# Tuning a minibinder against ApaG

A phenylalanine sits between a serine and a cysteine on one strand of our target, the Co2+/Mg2+ efflux protein ApaG from a Marinimicrobia bacterium. Its ring belongs to a surface built mostly of strands, and facing it we have a helical minibinder of 72 residues.

Target sequence: MNKLDKINISCKSSYLEQRSDKSKHLYFFVYNIQILNESVKAYQLLSRYWEITDSNQNKQIIKGDGVVGEQPIIEPKQKFSYNSFCPLKTQFGTMKGYYIFRENSSGDEYKVKIPEFVLTVPNSIN

Starting binder: MTEEEREVERFERLMRAFRTAKDEGDYEAAAEIIRRIFRRTTNEEVEAAFLDFFEILMENGGDERFLRRLLP

Predicted complex (target, then binder):
Amino acid sequence: MNKLDKINISCKSSYLEQRSDKSKHLYFFVYNIQILNESVKAYQLLSRYWEITDSNQNKQIIKGDGVVGEQPIIEPKQKFSYNSFCPLKTQFGTMKGYYIFRENSSGDEYKVKIPEFVLTVPNSIN
Amino acid sequence: MTEEEREVERFERLMRAFRTAKDEGDYEAAAEIIRRIFRRTTNEEVEAAFLDFFEILMENGGDERFLRRLLP
């Protein structure tokens, strides 16, 4: 089921230093997801699954329809990008998961892994 | 009117709607509106509004009905 190599997902994150409060154990991150459809077929993003792990090994599972209120159809050779927000109780954590895509021509569904990425307070911040 | 001017007007309209919903205690509407803004736009004003609202929700007992709309 996870053999769809023509959907490429990249992830970037950044720490919101001026809005985080270490004394309240609250660290805010913005992340950006870019999804490139390198195939000749259209795919619709149906749902997301996230596993978020903090430095205390606490896991939070998030699942839902679409992303940011949308179920985008990504046409051949097109890109979809979005921003979202992740609060952590620790200075370090990870996000990983997958999207479910539907190939619009066939109705077939595919699970596409989201590469694990790190949420971290940069070392230059004391 | 240019496309840029239309985008600015739409952004300002959405920000006003967010602040009105938040100030009236309609946290369901406030959460939905700020999520729609943040999805497409990230700047200091949006980030501040988003985080200020998050803090309000935490001070009001951390009601999961509204917090989950701000999660990933």
């Amino acid at each position: 089921m996870n053999k769809l190599d023509k959907i490429n997902i990249s992830c970037k994150s950044s720490y919101l230093e001026q809005r985080s409060d270490k004394s309240k154990h609250l660290y805010f991150f913005v992340y950006n997801i870019q999804i490139l459809n390198e195939s000749v077929k259209a795919y619709q993003l149906l749902s997301r699954y996230w596993e978020i792990t903090d430095s205390n090994q606490n896991k939070q599972i998030i699942k839902g329809d679409g992303v940011v209120g949308e179920q985008p159809i990504i046409e051949p050779k097109q890109k979809f990008s979005y921003n979202s927000f992740c609060p952590l109780k620790t200075q370090f954590g990870t996000m990983k998961g997958y999207y479910i895509f539907r190939e619009n021509s066939s109705g077939d569904e595919y699970k596409v892994k989201i590469p694990e990425f790190v949420l971290t307070v940069p070392n230059s911040i004391n | 009117m240019t496309e840029e001017e239309r985008e600015v007007e739409r952004f300002e309209r959405l920000m006003r709607a967010f602040r009105t919903a938040k100030d009236e205690g309609d946290y369901e509407a406030a959460a939905e509106i700020i999520r729609r803004i943040f999805r497409r736009t990230t700047n200091e004003e949006v980030e501040a509004a988003f985080l200020d609202f998050f803090e309000i929700l935490m001070e009001n007992g951390g009601d999961e009905r509204f917090l989950r709309r701000l999660l990933p």

All structures here are computer models, and every binding effect is predicted from them rather than measured. Each step mutates the template, meaning the best design so far, and is compared with it. The starting design has no reliably modelled pose on the target.

## Step 1: Glu55 to Asn

What happens when an acid in the binder's third helix becomes a shorter, uncharged amide?

Result: The mutation is predicted to be neutral. Neither version settles into a dependable pose, so there are no contacts to compare. The template keeps Glu55.

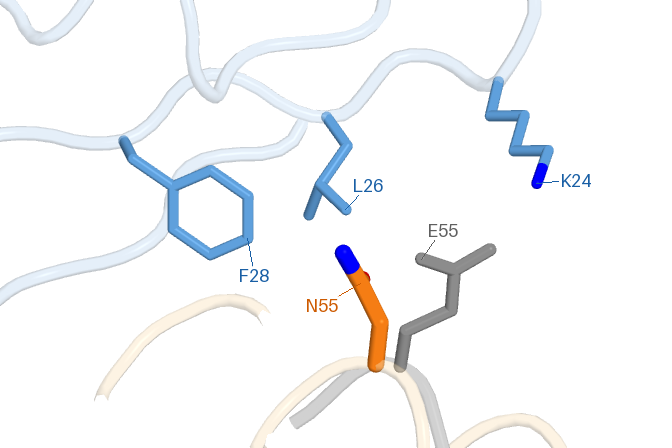
Glu55 to Asn near target Lys24, Leu26 and Phe28, with the old side chain gray, the new one orange and target residues blue. Each close-up shows one of several predicted models, with close polar atoms joined by dashes; a bond that most other predictions lack is treated as absent in the text.

## Step 2: Arg40 to Glu

How does the binder respond to a charge reversal, from positive to negative, in its second helix?

Result: The variant ranks lower. Its placement is as uncertain as the template's, so no contact accounts for the drop. Arg40 stays.

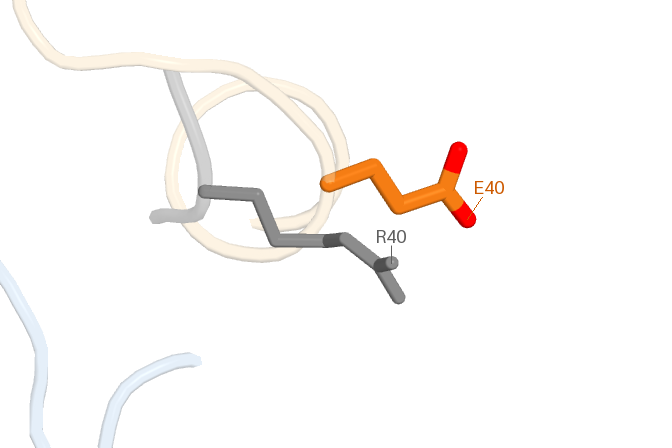
Arg40 to Glu, with no target residue close enough to draw.

## Step 3: Leu51 to Ala

What comes of trimming a leucine in the third helix to a methyl group?

Result: This is expected to hurt. Alanine offers less hydrophobic surface, but without a trustworthy pose we cannot tell whether that is the cause. Leu51 is retained.

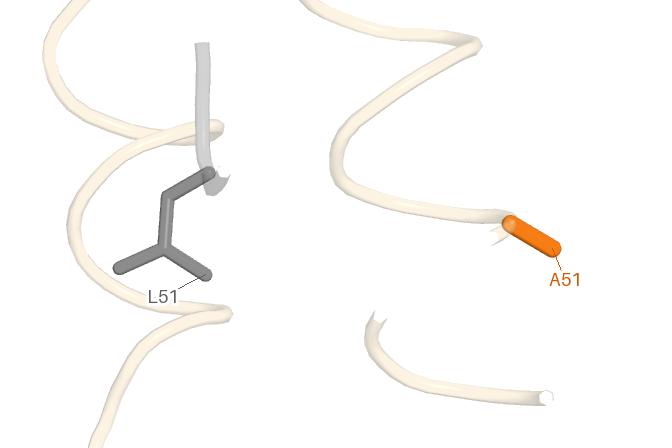
Leu51 to Ala, with the old binder laid onto the new pose and no target residue near enough to show.

## Step 4: Leu70 to Val

How does a shorter, beta-branched side chain fare in the fourth helix?

Result: The predicted effect is negative. Valine generally suits helices less well than leucine, though this is only a possible reason, since neither design docks convincingly. The template is unchanged.

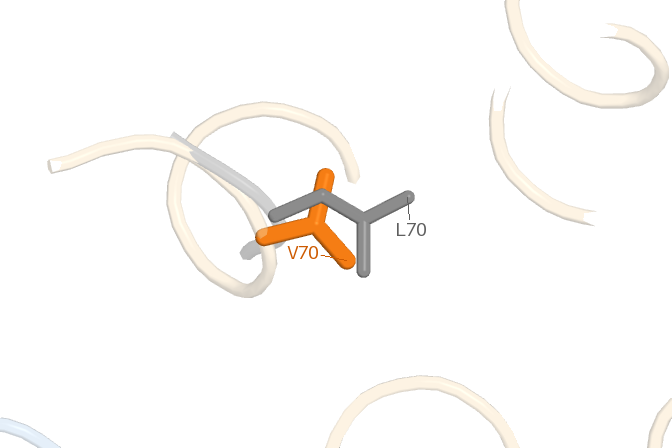
Leu70 to Val, with no target residue within drawing range.

## Step 5: Arg35 to Ser

What follows when a long, positive side chain in the second helix becomes small and polar?

Result: The mutation is predicted to be beneficial, and a credible pose appears. Ser35 only grazes Val68, in a target loop, so the gain may owe more to removing arginine's bulk or charge than to anything serine adds. This design becomes the template.

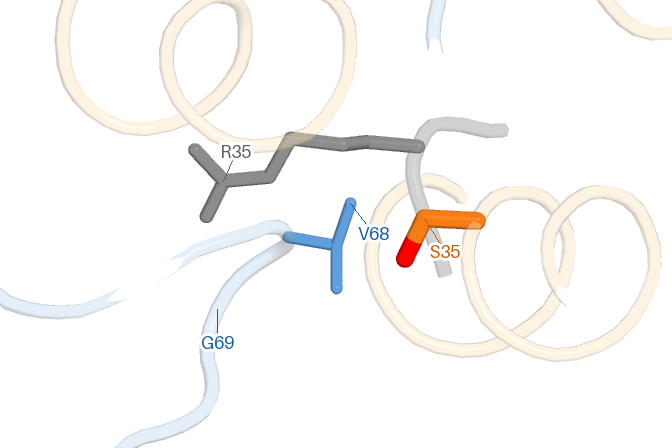
Arg35 to Ser beside target Val68 and Gly69.

## Step 6: Phe38 to Arg

What if an aromatic ring in the second helix is exchanged for a positive charge?

Result: The variant is expected to be a much weaker binder. Phe38 rests against the target's Val30, Asn83 and Ser84, and its backbone hydrogen-bonds to Asn83. With arginine, the pose is no longer reliable. This uncharged patch of strands probably favors a broad hydrophobic ring, so Phe38 stays.

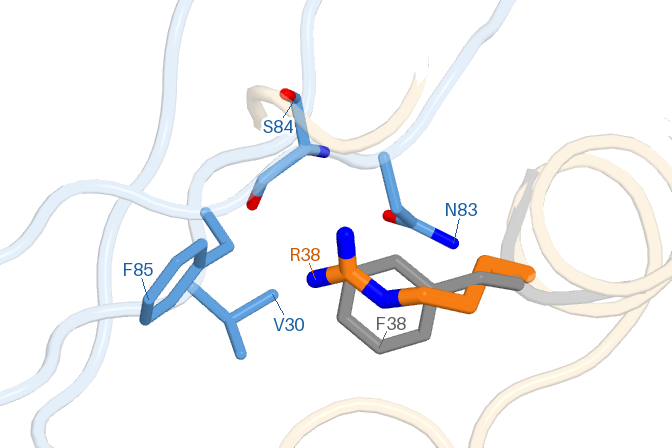
Phe38 to Arg, with the variant laid onto the earlier pose beside target Val30, Asn83, Ser84 and Phe85.

## Step 7: Glu32 to Arg and Arg36 to Tyr

What do these two mutations, one turn apart in the second helix, do together?

Result: The pair ranks far higher. Neither position keeps a steady hold on the target before or after, but binder Phe38 now also packs against target Phe85. The effect may be indirect, perhaps through how the helix sits, and we cannot credit either mutation alone. Both enter the template.

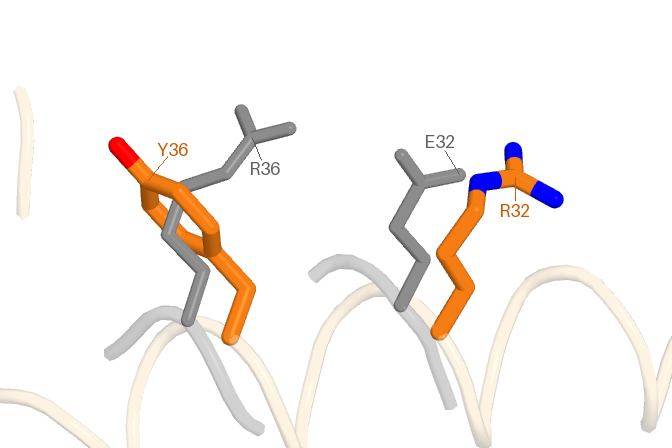
Glu32 to Arg and Arg36 to Tyr, with no target residue close enough to draw.

## Step 8: Phe54 to Leu

How does an aliphatic side chain compare with an aromatic one here in the third helix?

Result: The mutation is predicted to be strongly deleterious. Phe54 lies against the target's Phe28 and Phe85, whereas the leucine variant has no dependable pose. Leucine is still hydrophobic, so the reach and flat face of the ring seem to matter. The template keeps Phe54.

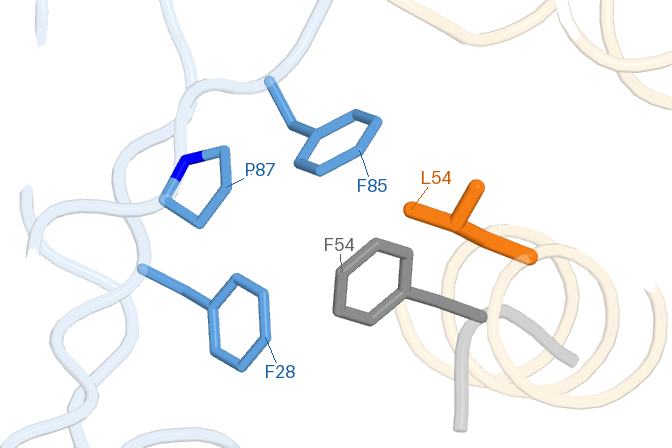
Phe54 to Leu near target Phe28, Phe85 and Pro87.

## Step 9: Arg39 to Val

What happens when this arginine in the second helix becomes short and nonpolar?

Result: The predicted effect is strongly negative. Arg39 forms a salt bridge with target Glu70, hydrogen-bonds to the backbone of Val68, and packs along Val68, Glu70 and Tyr82. Its own backbone hydrogen-bonds to Asn83. Valine keeps only the packing on Val68.

Farther away, binder Glu55 loses its salt bridge to target Arg19, and binder Pro72 leaves target Phe85. Arginine's length and charge appear to steady the whole interface, and it stays.

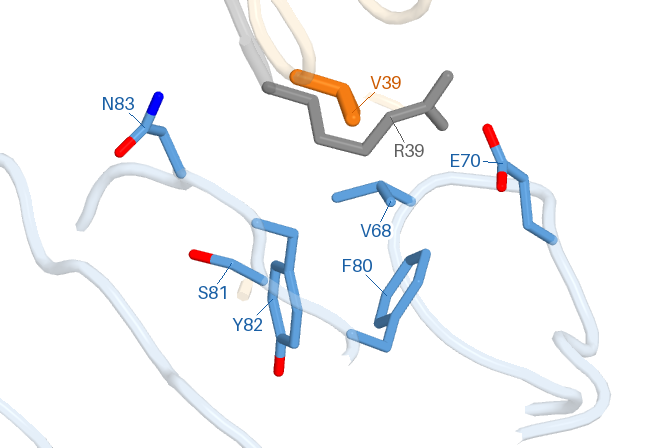
Arg39 to Val among target Val68, Glu70, Phe80, Ser81, Tyr82 and Asn83.

## Step 10: Phe38 to Ala

What is the effect of removing this ring from the second helix altogether?

Result: This is expected to hurt badly. In the template, Phe38 spans the target's Val30, Asn83, Ser84 and Phe85, and with alanine the binder cannot be placed with confidence. Alanine brings no charge, so losing the ring's packing seems sufficient to do the damage. Phe38 remains.

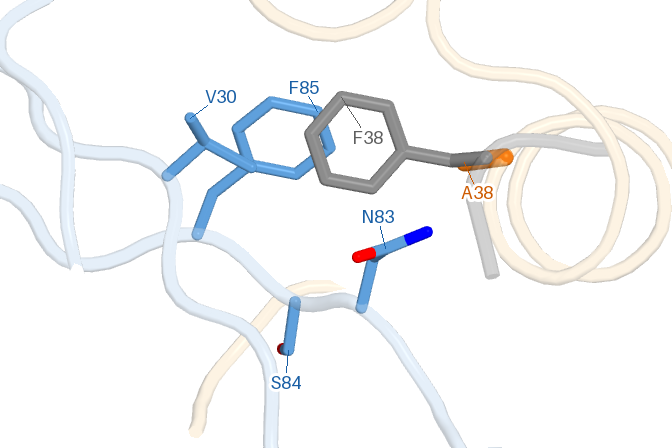
Phe38 to Ala facing target Val30, Asn83, Ser84 and Phe85.

## Step 11: Phe50 to Trp

How does a larger aromatic side chain fare at this position in the third helix?

Result: The variant ranks far lower. Both rings touch target Phe85, and binder Arg69 gains a contact with target Gly69. However, binder Phe54 loses Phe85, while binder Arg39 loses its packing on Val68 and its backbone-to-backbone hydrogen bond with Asn83. The bigger ring may push its neighbors out of position. We keep Phe50.

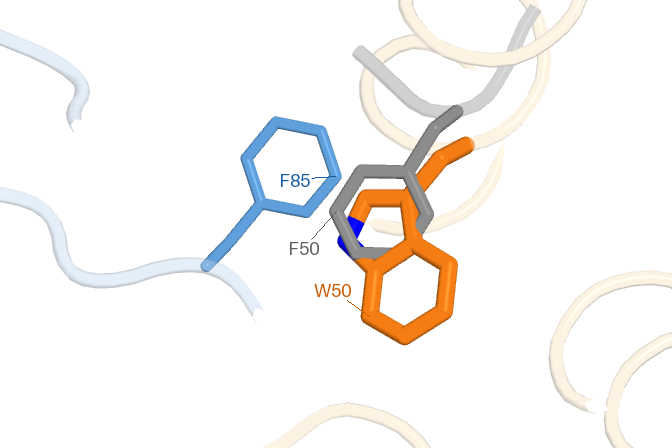
Phe50 to Trp next to target Phe85.

## Step 12: Phe38 to Leu

What does a medium-sized hydrophobic side chain do at this second-helix position?

Result: A much weaker binder is expected. Leucine keeps the backbone hydrogen bond to target Asn83 and the contact with Phe85, but no longer packs on Val30, Asn83 or Ser84. Binder Leu70 gains a backbone hydrogen bond to Ser84, yet binder Arg39 loses its backbone bonds to Asn83, and binder Ala48 loses its bond to Arg19.

Taken with arginine and alanine, this suggests that the patch needs the broad ring. Phe38 stays.

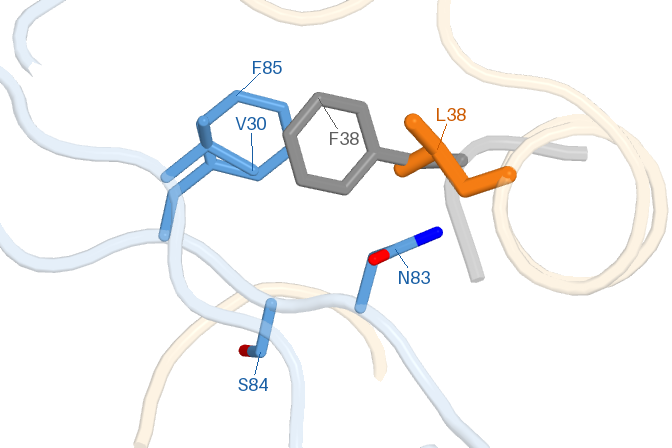
Phe38 to Leu against target Val30, Asn83, Ser84 and Phe85.

## Step 13: Ala48 to Asp

What comes of adding a negative charge to the third helix?

Result: The mutation is expected to help. Ala48 hydrogen-bonds through its backbone to Arg19, on a target helix. Aspartate preserves that bond and adds a salt bridge to the same arginine. The charge pairing probably outweighs the loss of a contact between binder Pro72 and target Trp50. Asp48 joins the template.

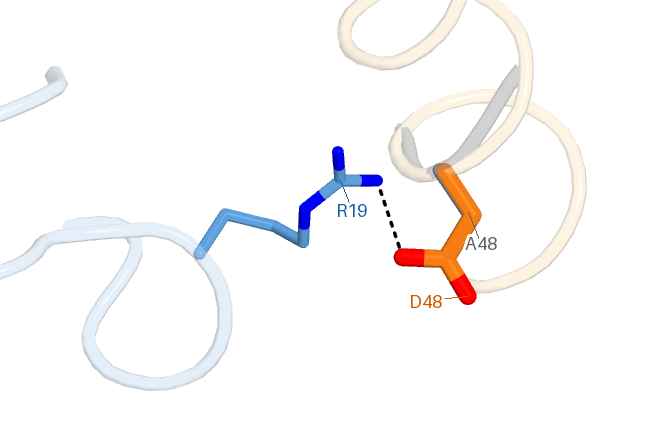
Ala48 to Asp beside target Arg19.

## Step 14: Glu47 to Asp

What happens when the neighboring acid keeps its charge but is shortened by one carbon?

Result: The change is predicted to be highly deleterious. Glu47 only brushes the target's Leu16, Arg19 and Val30, yet the aspartate variant has no reliable pose. Such light contacts do not explain so large an effect, although aspartate's shorter reach or weaker preference for helices might contribute. Glu47 is retained.

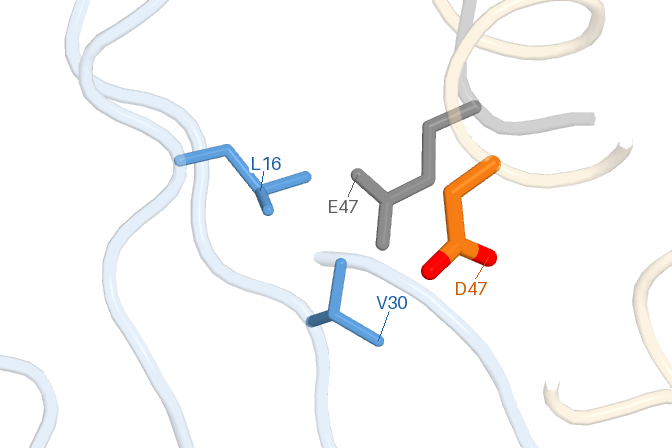
Glu47 to Asp near target Leu16 and Val30.

## Step 15: Leu51 to Phe and Arg65 to Gln

How does a new ring in the third helix combine with the removal of a charge in the fourth?

Result: The double mutant ranks much lower. Leu51 nestles against the target's Arg19, Phe28 and Phe85, and phenylalanine keeps these partners while also reaching Leu16. Binder position 65 has no lasting target contact in either form. This comparison cannot assign the loss to one mutation, and neither is kept.

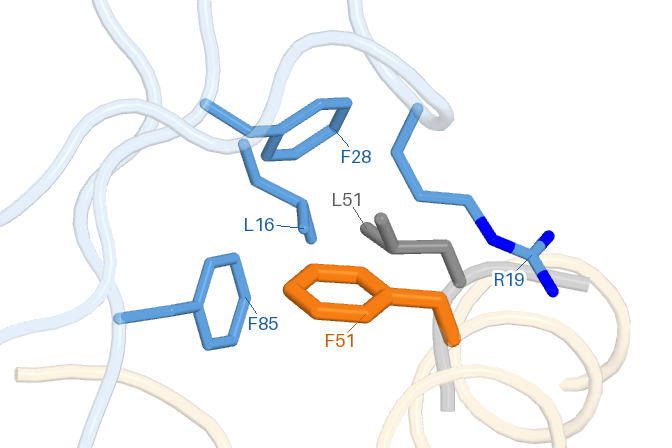
Leu51 to Phe, from the double mutant, among target Leu16, Arg19, Phe28 and Phe85.

## Step 16: Leu51 to Phe

What does this third-helix mutation do on its own?

Result: The predicted effect is strongly negative, so Leu51 to Phe is enough to cause a large loss without Arg65 to Gln. The ring again adds target Leu16 to leucine's partners, but binder Phe38 no longer packs on target Asn83. With alanine also ranking lower, albeit before there was a reliable pose, leucine's size and shape seem to suit this spot. Leu51 stays.

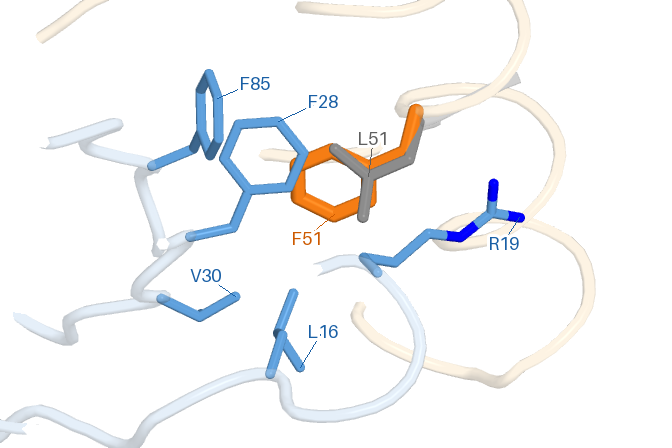
Leu51 to Phe surrounded by target Leu16, Arg19, Phe28, Val30 and Phe85.

## The best design

The template from step 13 is the best overall, carrying Glu32 to Arg, Arg35 to Ser, Arg36 to Tyr and Ala48 to Asp. It ranks far higher than the start and has a confidently predicted interface.

Final binder: MTEEEREVERFERLMRAFRTAKDEGDYEAAARIISYIFRRTTNEEVEDAFLDFFEILMENGGDERFLRRLLP

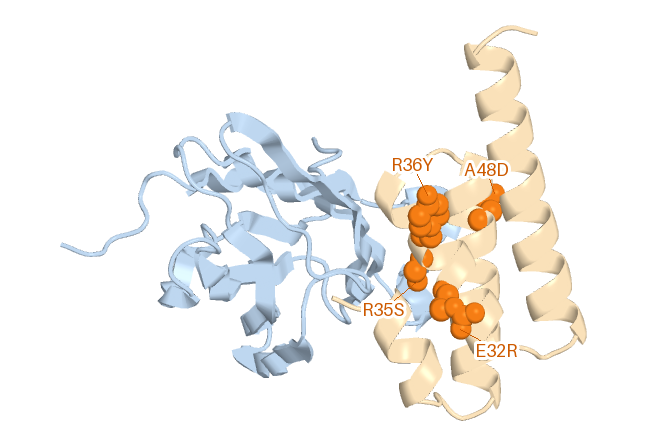
The final complex, with the target pale blue, the binder pale orange and side chains that differ from the start shown as orange spheres.

## What this target wants from a binder

The predictions favor a fitted hydrophobic cluster around target Phe85. Binder Phe38 covers the adjoining Val30, Asn83 and Ser84, Phe50 meets Phe85 itself, and Leu51 and Phe54 also reach Phe28. At the binder's tail, Leu71 packs on Phe85 and Pro87, while Pro72 lies against Tyr31, Ile52, Ile62, Phe85, Cys86 and Met95. Neither tail position was mutated.

Complementary charges are favored on either side. Target Glu70 pairs with the long, positive Arg39, whose backbone also bonds to Asn83. Target Arg19 pairs with the binder's acidic Asp48, Asp52 and Glu55, of which only Asp48 has a demonstrated predicted benefit. The models also prefer serine to arginine at binder position 35, and Arg32 with Tyr36 as a pair.

In the binder, the predictions argue against replacing the rings at 38 and 54, enlarging the side chains at 50 and 51, or shortening Arg39 or Glu47. They favor a close fit of shape and charge over simply touching more of the target.